Researcher: The target is a BON domain-containing protein from a Gemmataceae bacterium: MTLDTHECRIDPGCQEILDELEARVRNSLGGRLQDFRILRQDGCLILQGRATSYYVKQLAQHHVQACSELPVLANDIEVV

The starting nanobody, numbered sequentially along its chain, is: QVQLVESGGGSVQPGESLRLSCQASGRLSFFTAVAWYRQAPGKQRELVARIKLLGGTKYGDSAWGRFTISRDNTRNTVYLQMTSLNVEDTAVYYCNGEAFKGEGSFDTEDYWGRGTQVTVSS

Folding the sequences together gives this model.
Amino acid sequence: MTLDTHECRIDPGCQEILDELEARVRNSLGGRLQDFRILRQDGCLILQGRATSYYVKQLAQHHVQACSELPVLANDIEVV
Amino acid sequence: QVQLVESGGGSVQPGESLRLSCQASGRLSFFTAVAWYRQAPGKQRELVARIKLLGGTKYGDSAWGRFTISRDNTRNTVYLQMTSLNVEDTAVYYCNGEAFKGEGSFDTEDYWGRGTQVTVSS
Repeated sequence: MTLDTHECRIDPGCQEILDELEARVRNSLGGRLQDFRILRQDGCLILQGRATSYYVKQLAQHHVQACSELPVLANDIEVV
Repeated sequence: QVQLVESGGGSVQPGESLRLSCQASGRLSFFTAVAWYRQAPGKQRELVARIKLLGGTKYGDSAWGRFTISRDNTRNTVYLQMTSLNVEDTAVYYCNGEAFKGEGSFDTEDYWGRGTQVTVSS
């Protein structure tokens, strides 16, 4: 129980891994996903960015969830 | 492309410990998750432990409480620390990595090492 509030904040490499995941998701989706960011808040993830379709928005979330046990609190990617 | 190479297997006596290593030829962040599986003769391959890119872990029933999976991103290596080994742990242990197939895919594909033998016998 207490693990989910602490574990993602573990310093060695966690932010570097998040940055790399952001880049991999962006590169995987090409120009269809722009300004993609993964934010951590209280053991949860928040996704931000601009997507060309709802499909791309959902695919981005799917990729993040494959890499993390942390719940996605909000998918704030805007479909434009 | 990225390869997974297991090491650290061998013969030990019941009650002893052993540490397996799985080294990736590239960055571990290529994989969404890395896992150890094992297969004993005549049995189906079973999950031993899995660790996701962002650190969540899961253990199979046979490993719970005795084995620990960990990762070292700087060495691009995933470890399986095994303690209190018994004869039933005798198996070939395989490293598995999951990665997305390509751009824009919901699908993953598996990468497998060749395996390392662990034998527990008196």

Modeller: All structures and outcomes here are computed predictions, with no experimental check.

Researcher: Binder Gly102 in CDR3 grazes target Ser28, while Phe106 lies against target Tyr55, Gln58, Leu59 and His62. Is G102L with F106I worth synthesizing for tighter binding?

Modeller: No, it probably binds worse. Its placement is uncertain, so neither new contacts nor a culprit can be identified. The starting design stays.

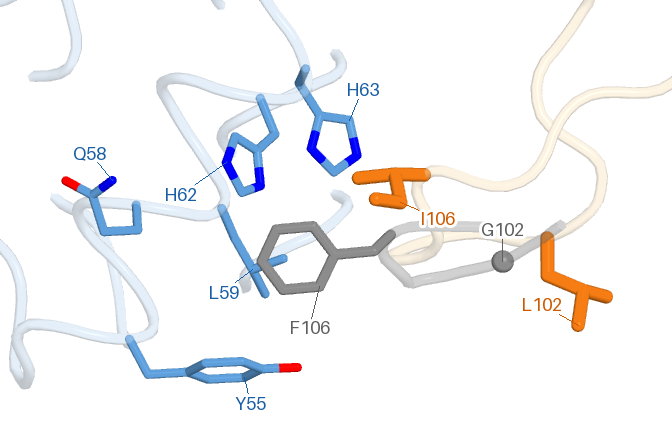
F106I and G102L near target Tyr55, Leu59 and His62, with old side chains gray, new ones orange and target residues blue. The close-ups each come from a single predicted structure, whose polar contacts are dashed; the text follows the consensus of the predictions, so the two can differ.

Researcher: Binder Leu53 in CDR2 touches target Ile17 and Cys67. Will the target be bound less tightly after L53Y?

Modeller: No, the prediction is much tighter binding. Tyr53 keeps those contacts and a backbone hydrogen bond to Cys67, reaches target Leu21 and hydrogen-bonds to Ile17's backbone. A ring with a polar tip seems to suit this hydrophobic helical surface, despite a few contacts lost elsewhere. This becomes the best design so far, and the next variants build on it.

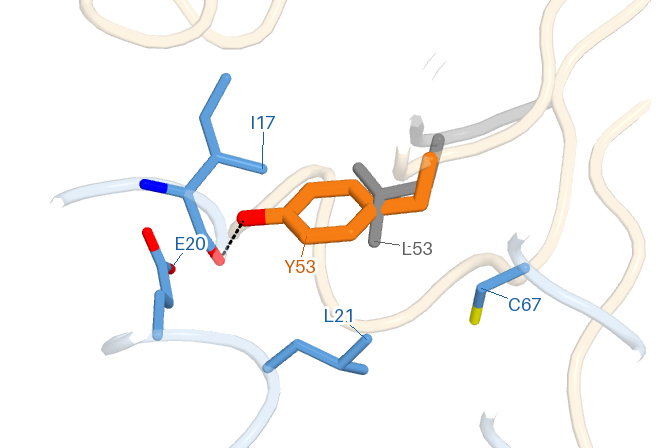
L53Y with target Ile17, Glu20, Leu21 and Cys67.

Researcher: Binder Phe30 in CDR1 only brushes target Arg24. What would you expect F30I to do to binding?

Modeller: Probably weaken it greatly, leaving no reliable placement. So slight a contact doesn't explain that; perhaps the ring supports the binder's own loop.

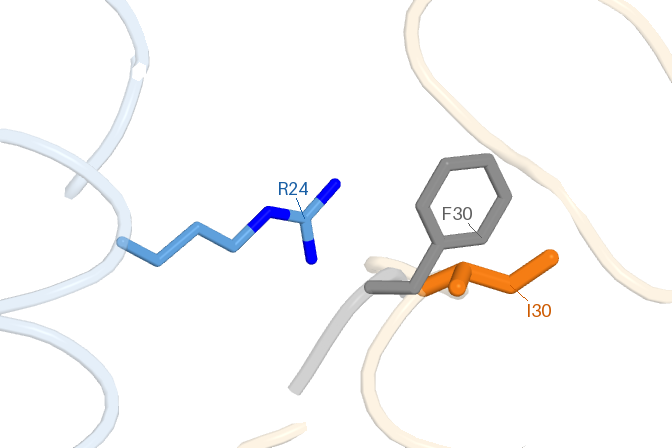
F30I beside target Arg24.

Researcher: Binder Thr57 in CDR2 has no lasting target contact, and Ser105 in CDR3 grazes target Tyr55 and Leu59. If I introduce T57V and S105W, does binding go down?

Modeller: Yes, it is predicted to drop sharply, with no clear docking. Tryptophan may be too bulky here, though neither mutation is tried alone.

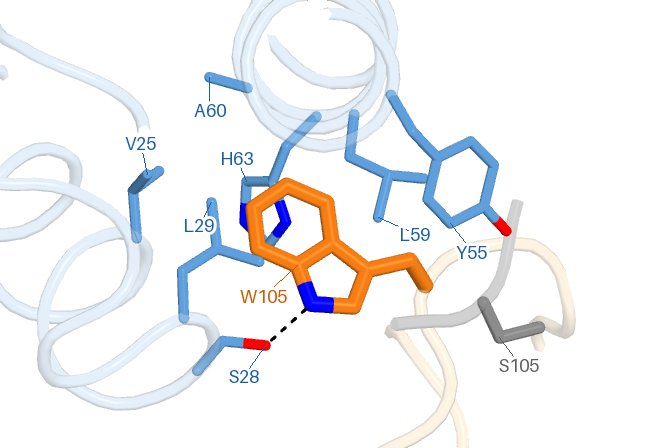
S105W near target Ser28, Tyr55, Leu59 and His63.

Researcher: Binder Ser29 in CDR1 hydrogen-bonds to target Glu20 and Arg24, and Glu103 in CDR3 rests against target Ser28. Is S29H with E103I worth making?

Modeller: No, it probably binds far worse, and its position is unresolved. Histidine may not fit where the small serine bonds, but E103I could contribute too.

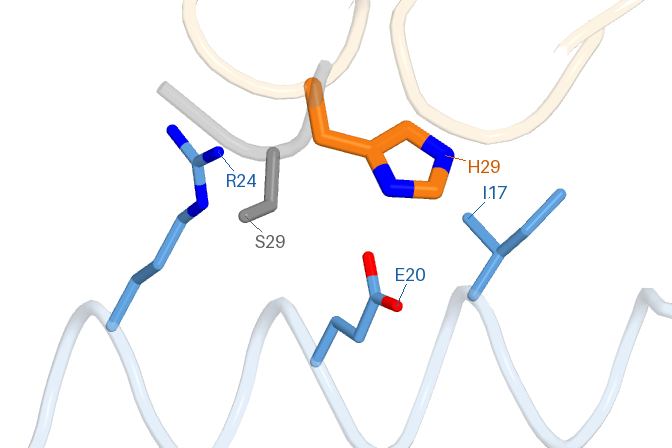
S29H with target Ile17, Glu20 and Arg24.

Researcher: Binder Leu54 in CDR2 nestles against target Leu18, Leu21, Cys67 and Ser68, while Phe30 skims target Arg24. Is the target held less tightly after F30Y with L54G?

Modeller: Yes, much less tightly in the prediction, with no dependable arrangement. Glycine removes a hydrophobic side chain, but this pair can't show which mutation matters.

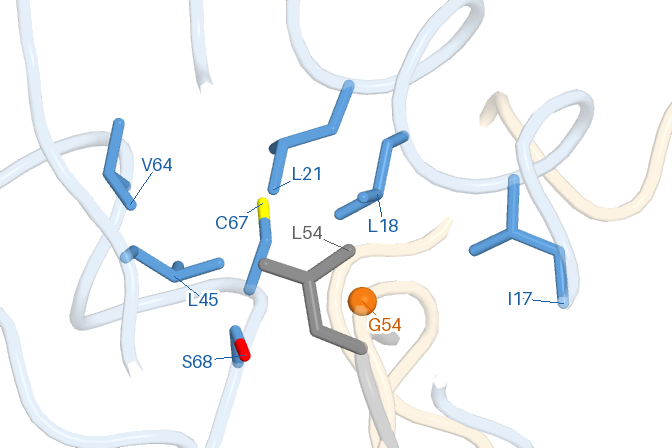
L54G among target Leu18, Leu21, Cys67 and Ser68.

Researcher: Binder Tyr53 bonds to target Ile17's backbone, and Glu103 touches target Ser28. What should Y53L with E103G do?

Modeller: Probably weaken binding greatly. Leu53 touches target Ile17, Leu21 and Cys67 but cannot make the hydroxyl's bond, and Gly103 only skims target Ser28 and Arg32. This fits the earlier gain from tyrosine, though E103G may add to the loss.

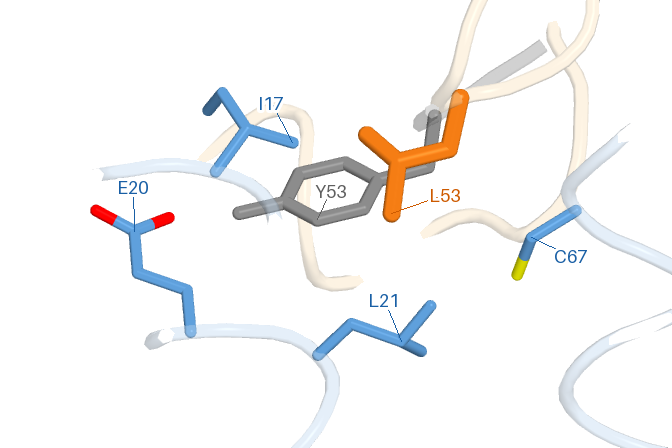
Y53L with target Ile17, Leu21 and Cys67.

Researcher: If I introduce L54K alone, where the binder's leucine meets target Leu18 and Leu21, does binding go down?

Modeller: Yes, the predicted drop is large, and no trustworthy placement emerges. Putting a charge against those leucines is probably costly.

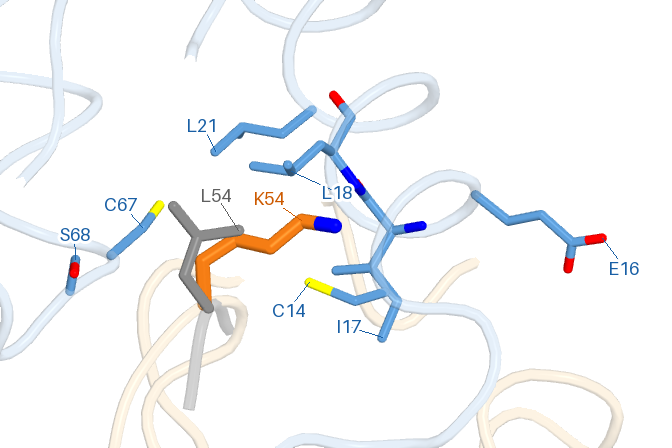
L54K laid onto the earlier design's pose, near target Leu18, Leu21 and Cys67.

Researcher: Is S29V alone worth synthesizing, given binder Ser29's hydrogen bonds to target Glu20 and Arg24?

Modeller: No, it probably binds far worse, with its docking unclear. Valine has no hydroxyl to offer these charged residues, which may be why.

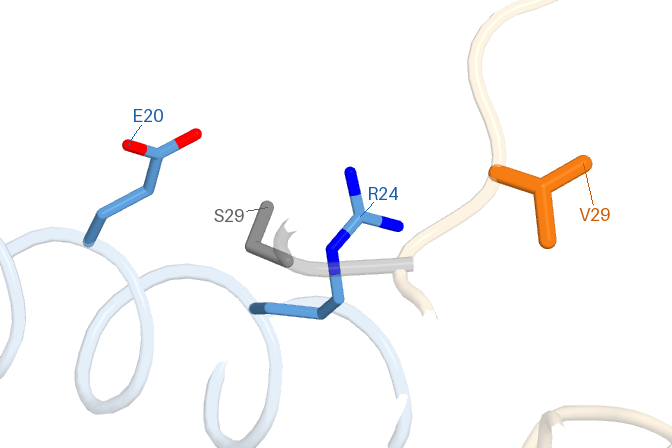
S29V laid onto the earlier design's pose, beside target Glu20 and Arg24.

Researcher: Binder Phe100 in CDR3 covers target His62, His63 and Ala66. Does F100L loosen binding when paired with S29G, at the serine that bonds to target Glu20 and Arg24?

Modeller: Yes, greatly, by the prediction. Gly29 keeps only a backbone bond to Arg24, and Leu100 reaches only His63. Binder Arg27 loses its salt bridge to Glu20, and Tyr53 its bond to target Ile17. Both smaller residues may cost more than a few new contacts repay.

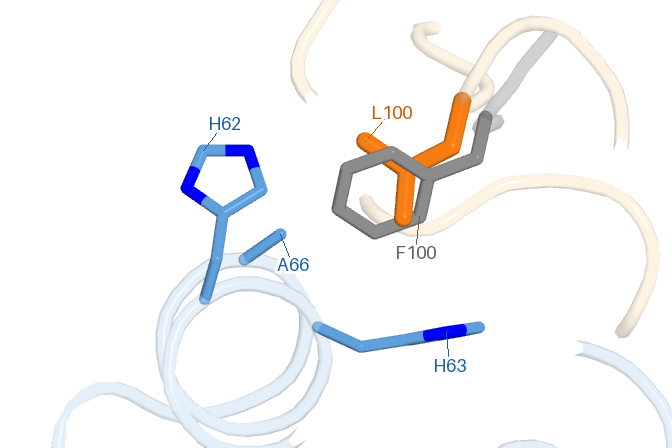
F100L with target His62, His63 and Ala66.

Researcher: Binder Arg27 in CDR1 forms a salt bridge with target Glu20, and Leu54 meets target Leu18 and Leu21. What do you expect from R27Y with L54I?

Modeller: Probably much weaker binding, with no convincing placement. The lost charge or isoleucine's different branching could be responsible.

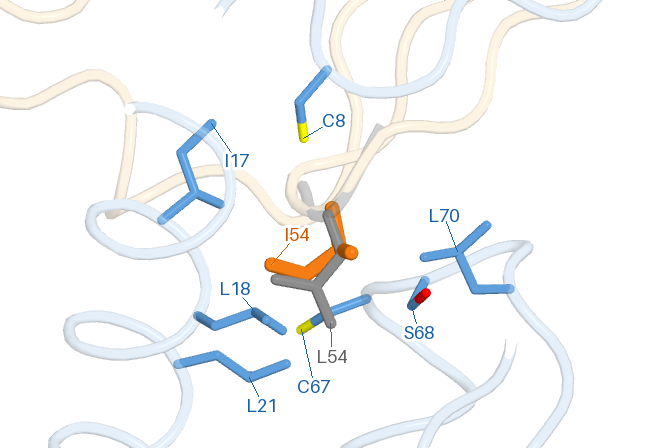
L54I among target Leu18, Leu21, Cys67 and Ser68.

Researcher: Binder Gly56 in CDR2 hardly reaches target Glu69. If I introduce G56W, does binding go down?

Modeller: Yes, steeply in the prediction. Trp56 gains contacts with target Cys8, Ser68, Glu69 and Leu70, but binder Tyr53 loses its bond to target Ile17, and Ser29 fits less closely against target Glu20. The added bulk may disturb more valuable contacts.

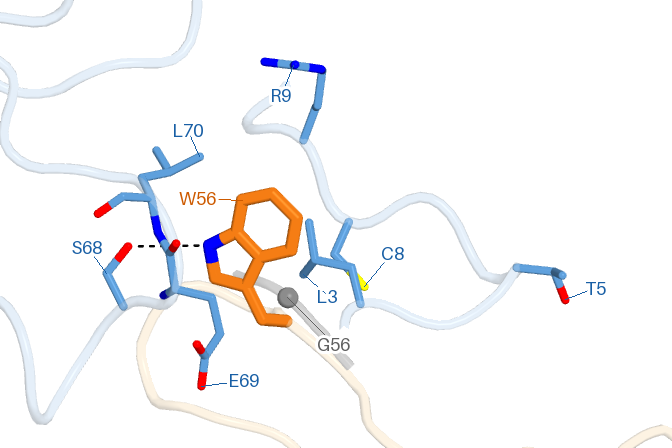
G56W near target Cys8, Ser68, Glu69 and Leu70.

Researcher: Binder Lys52 in CDR2 lies along target Cys67 and Ser68 and forms a salt bridge with Glu69. In CDR3, Gly104's backbone bonds to target Tyr55. Is K52S with G104K worth making?

Modeller: No, it probably binds far worse, and its position is uncertain. Serine cannot form that salt bridge, and lysine may crowd CDR3; their effects can't be separated.

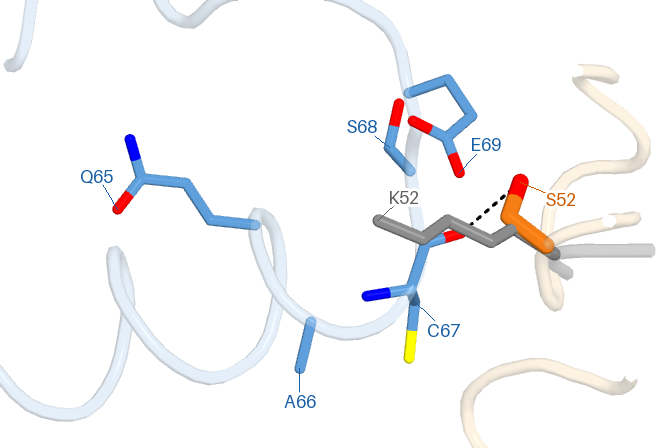
K52S with target Cys67, Ser68 and Glu69.

Researcher: Is the target bound less tightly after F30Y alone, at the binder ring that brushes target Arg24?

Modeller: Yes, predicted binding is much weaker, with no settled docking. The contacts don't explain why one hydroxyl matters. This mutation could also account for the earlier result with L54G.

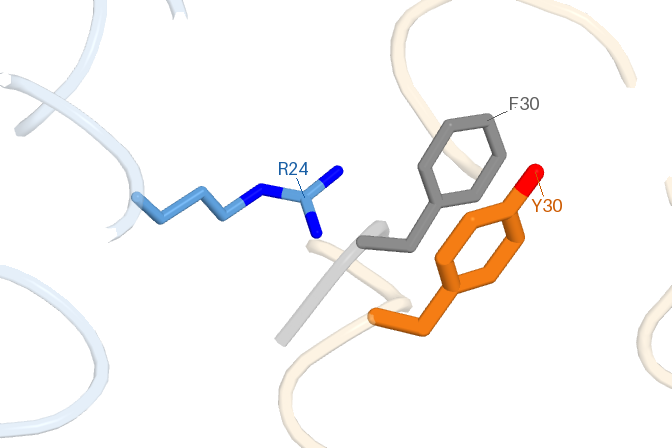
F30Y beside target Arg24.

Researcher: Binder Gly55 in CDR2 skims target Cys67, Ser68 and Glu69, while Phe106 lies against target Tyr55, Gln58, Leu59 and His62. What would G55R with F106Y do?

Modeller: Probably weaken binding. Arg55 makes backbone bonds with Cys67 and Glu69 and touches target Leu70, while Tyr106 loses Gln58. Binder Tyr53 also trades its bond to target Ile17 for one to Glu20, possibly a poor exchange.

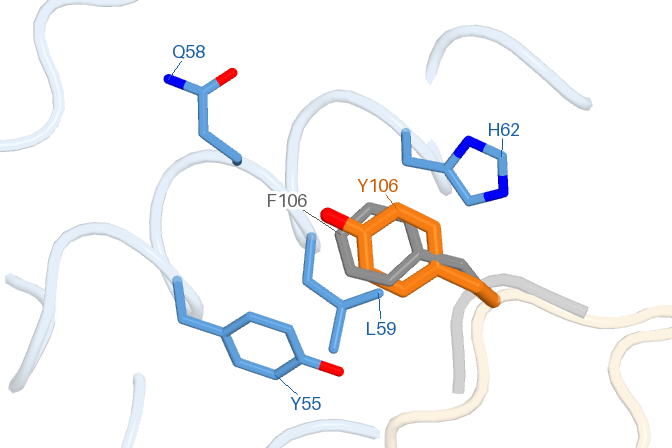
F106Y with target Tyr55, Gln58, Leu59 and His62.

Researcher: Binder Leu54 sits against target Leu18 and Leu21, and Gly104's backbone bonds to target Tyr55. If I introduce L54F and G104R, does binding go down?

Modeller: Yes, predicted binding falls sharply, and the binder shifts. Phe54 leaves Leu18 for target Ile17 and Glu20 and loses its backbone bond to Cys67, while Arg104 only grazes target Asn27 and Ser28. Binder Arg27 and Ser29 both let go of Glu20. Either larger side chain could cause the shift.

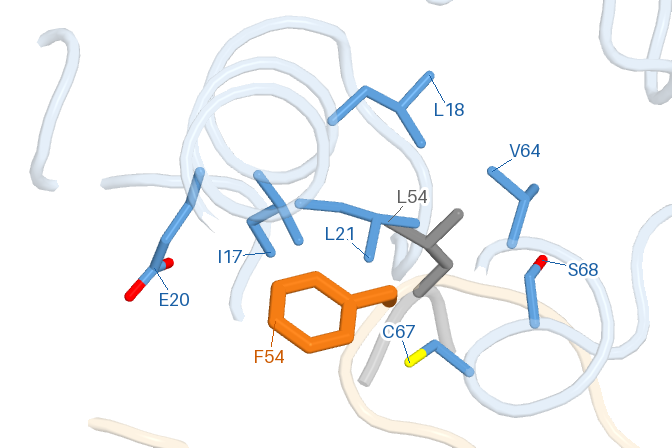
L54F near target Ile17, Leu18, Glu20, Leu21 and Cys67.

Researcher: Binder Thr57 makes no lasting target contact, and Phe106 lies against target Tyr55, Gln58, Leu59 and His62. Is T57L with F106Q worth synthesizing?

Modeller: Yes, likely worth it, as predicted binding improves. Gln106 hydrogen-bonds to Tyr55 and keeps the Leu59 contact and a backbone bond to His62, while binder Ser105 regains a backbone bond to target His63. An amide may suit this partly polar patch, though Leu57, still without steady contact, could help indirectly. Both mutations carry forward in the new best design so far.

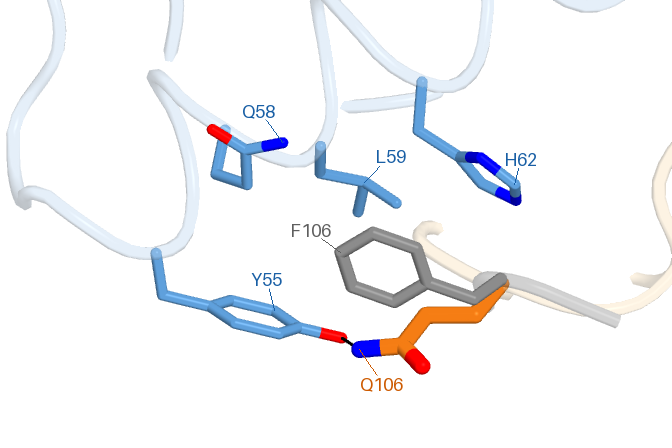
F106Q with target Tyr55, Gln58, Leu59 and His62.

Researcher: In that design, binder Leu54 still meets target Leu18, Leu21, Cys67 and Ser68. Does L54F alone loosen binding?

Modeller: Yes, greatly in the prediction, and the placement becomes unreliable. Together with the lysine result, this suggests the site needs leucine's shape as well as its hydrophobicity.

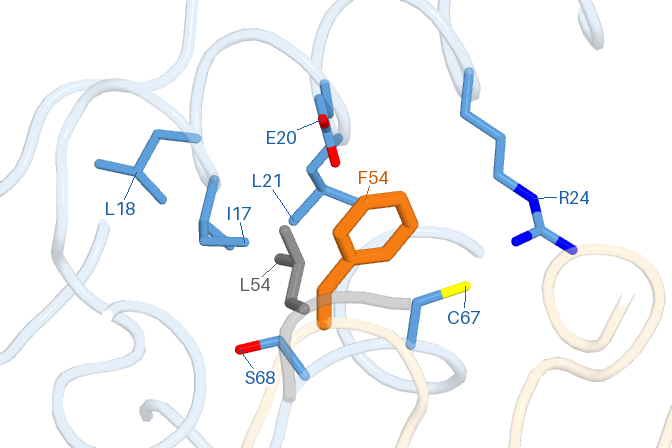
L54F near target Leu18, Leu21, Cys67 and Ser68.

Researcher: Which design is best overall, and what does this target want?

Modeller: The one carrying L53Y, T57L and F106Q, which has a confidently modelled interface and is predicted to bind far better than the start: QVQLVESGGGSVQPGESLRLSCQASGRLSFFTAVAWYRQAPGKQRELVARIKYLGGLKYGDSAWGRFTISRDNTRNTVYLQMTSLNVEDTAVYYCNGEAFKGEGSQDTEDYWGRGTQVTVSS

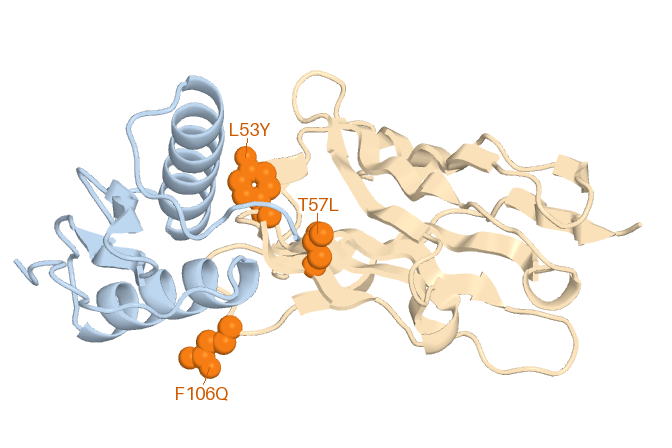
The final complex, with the target pale blue, the binder pale orange and side chains that differ from the start as orange spheres.

Modeller: The predictions favor binder Tyr53 and Leu54 against the hydrophobic patch of target Ile17, Leu18, Leu21 and Cys67, with tyrosine also bonding to Ile17's backbone. Around it, they favor small, polar Ser29 and positive Arg27 facing target Glu20, Phe30 beside target Arg24, and positive Arg50 and Lys52 facing target Glu69. In CDR3, they favor aromatic Phe100 over target His62, His63 and Ala66, and polar Gln106 by target Tyr55. Support is firmest at binder positions 29, 30, 53 and 54, where single mutations isolate the effect.

They disfavor replacing Ser29, Phe30 or Leu54, even with similar residues, and putting tryptophan at binder position 56. Large side chains at 102, 104 and 105 also look unpromising, though those appear only in paired mutations.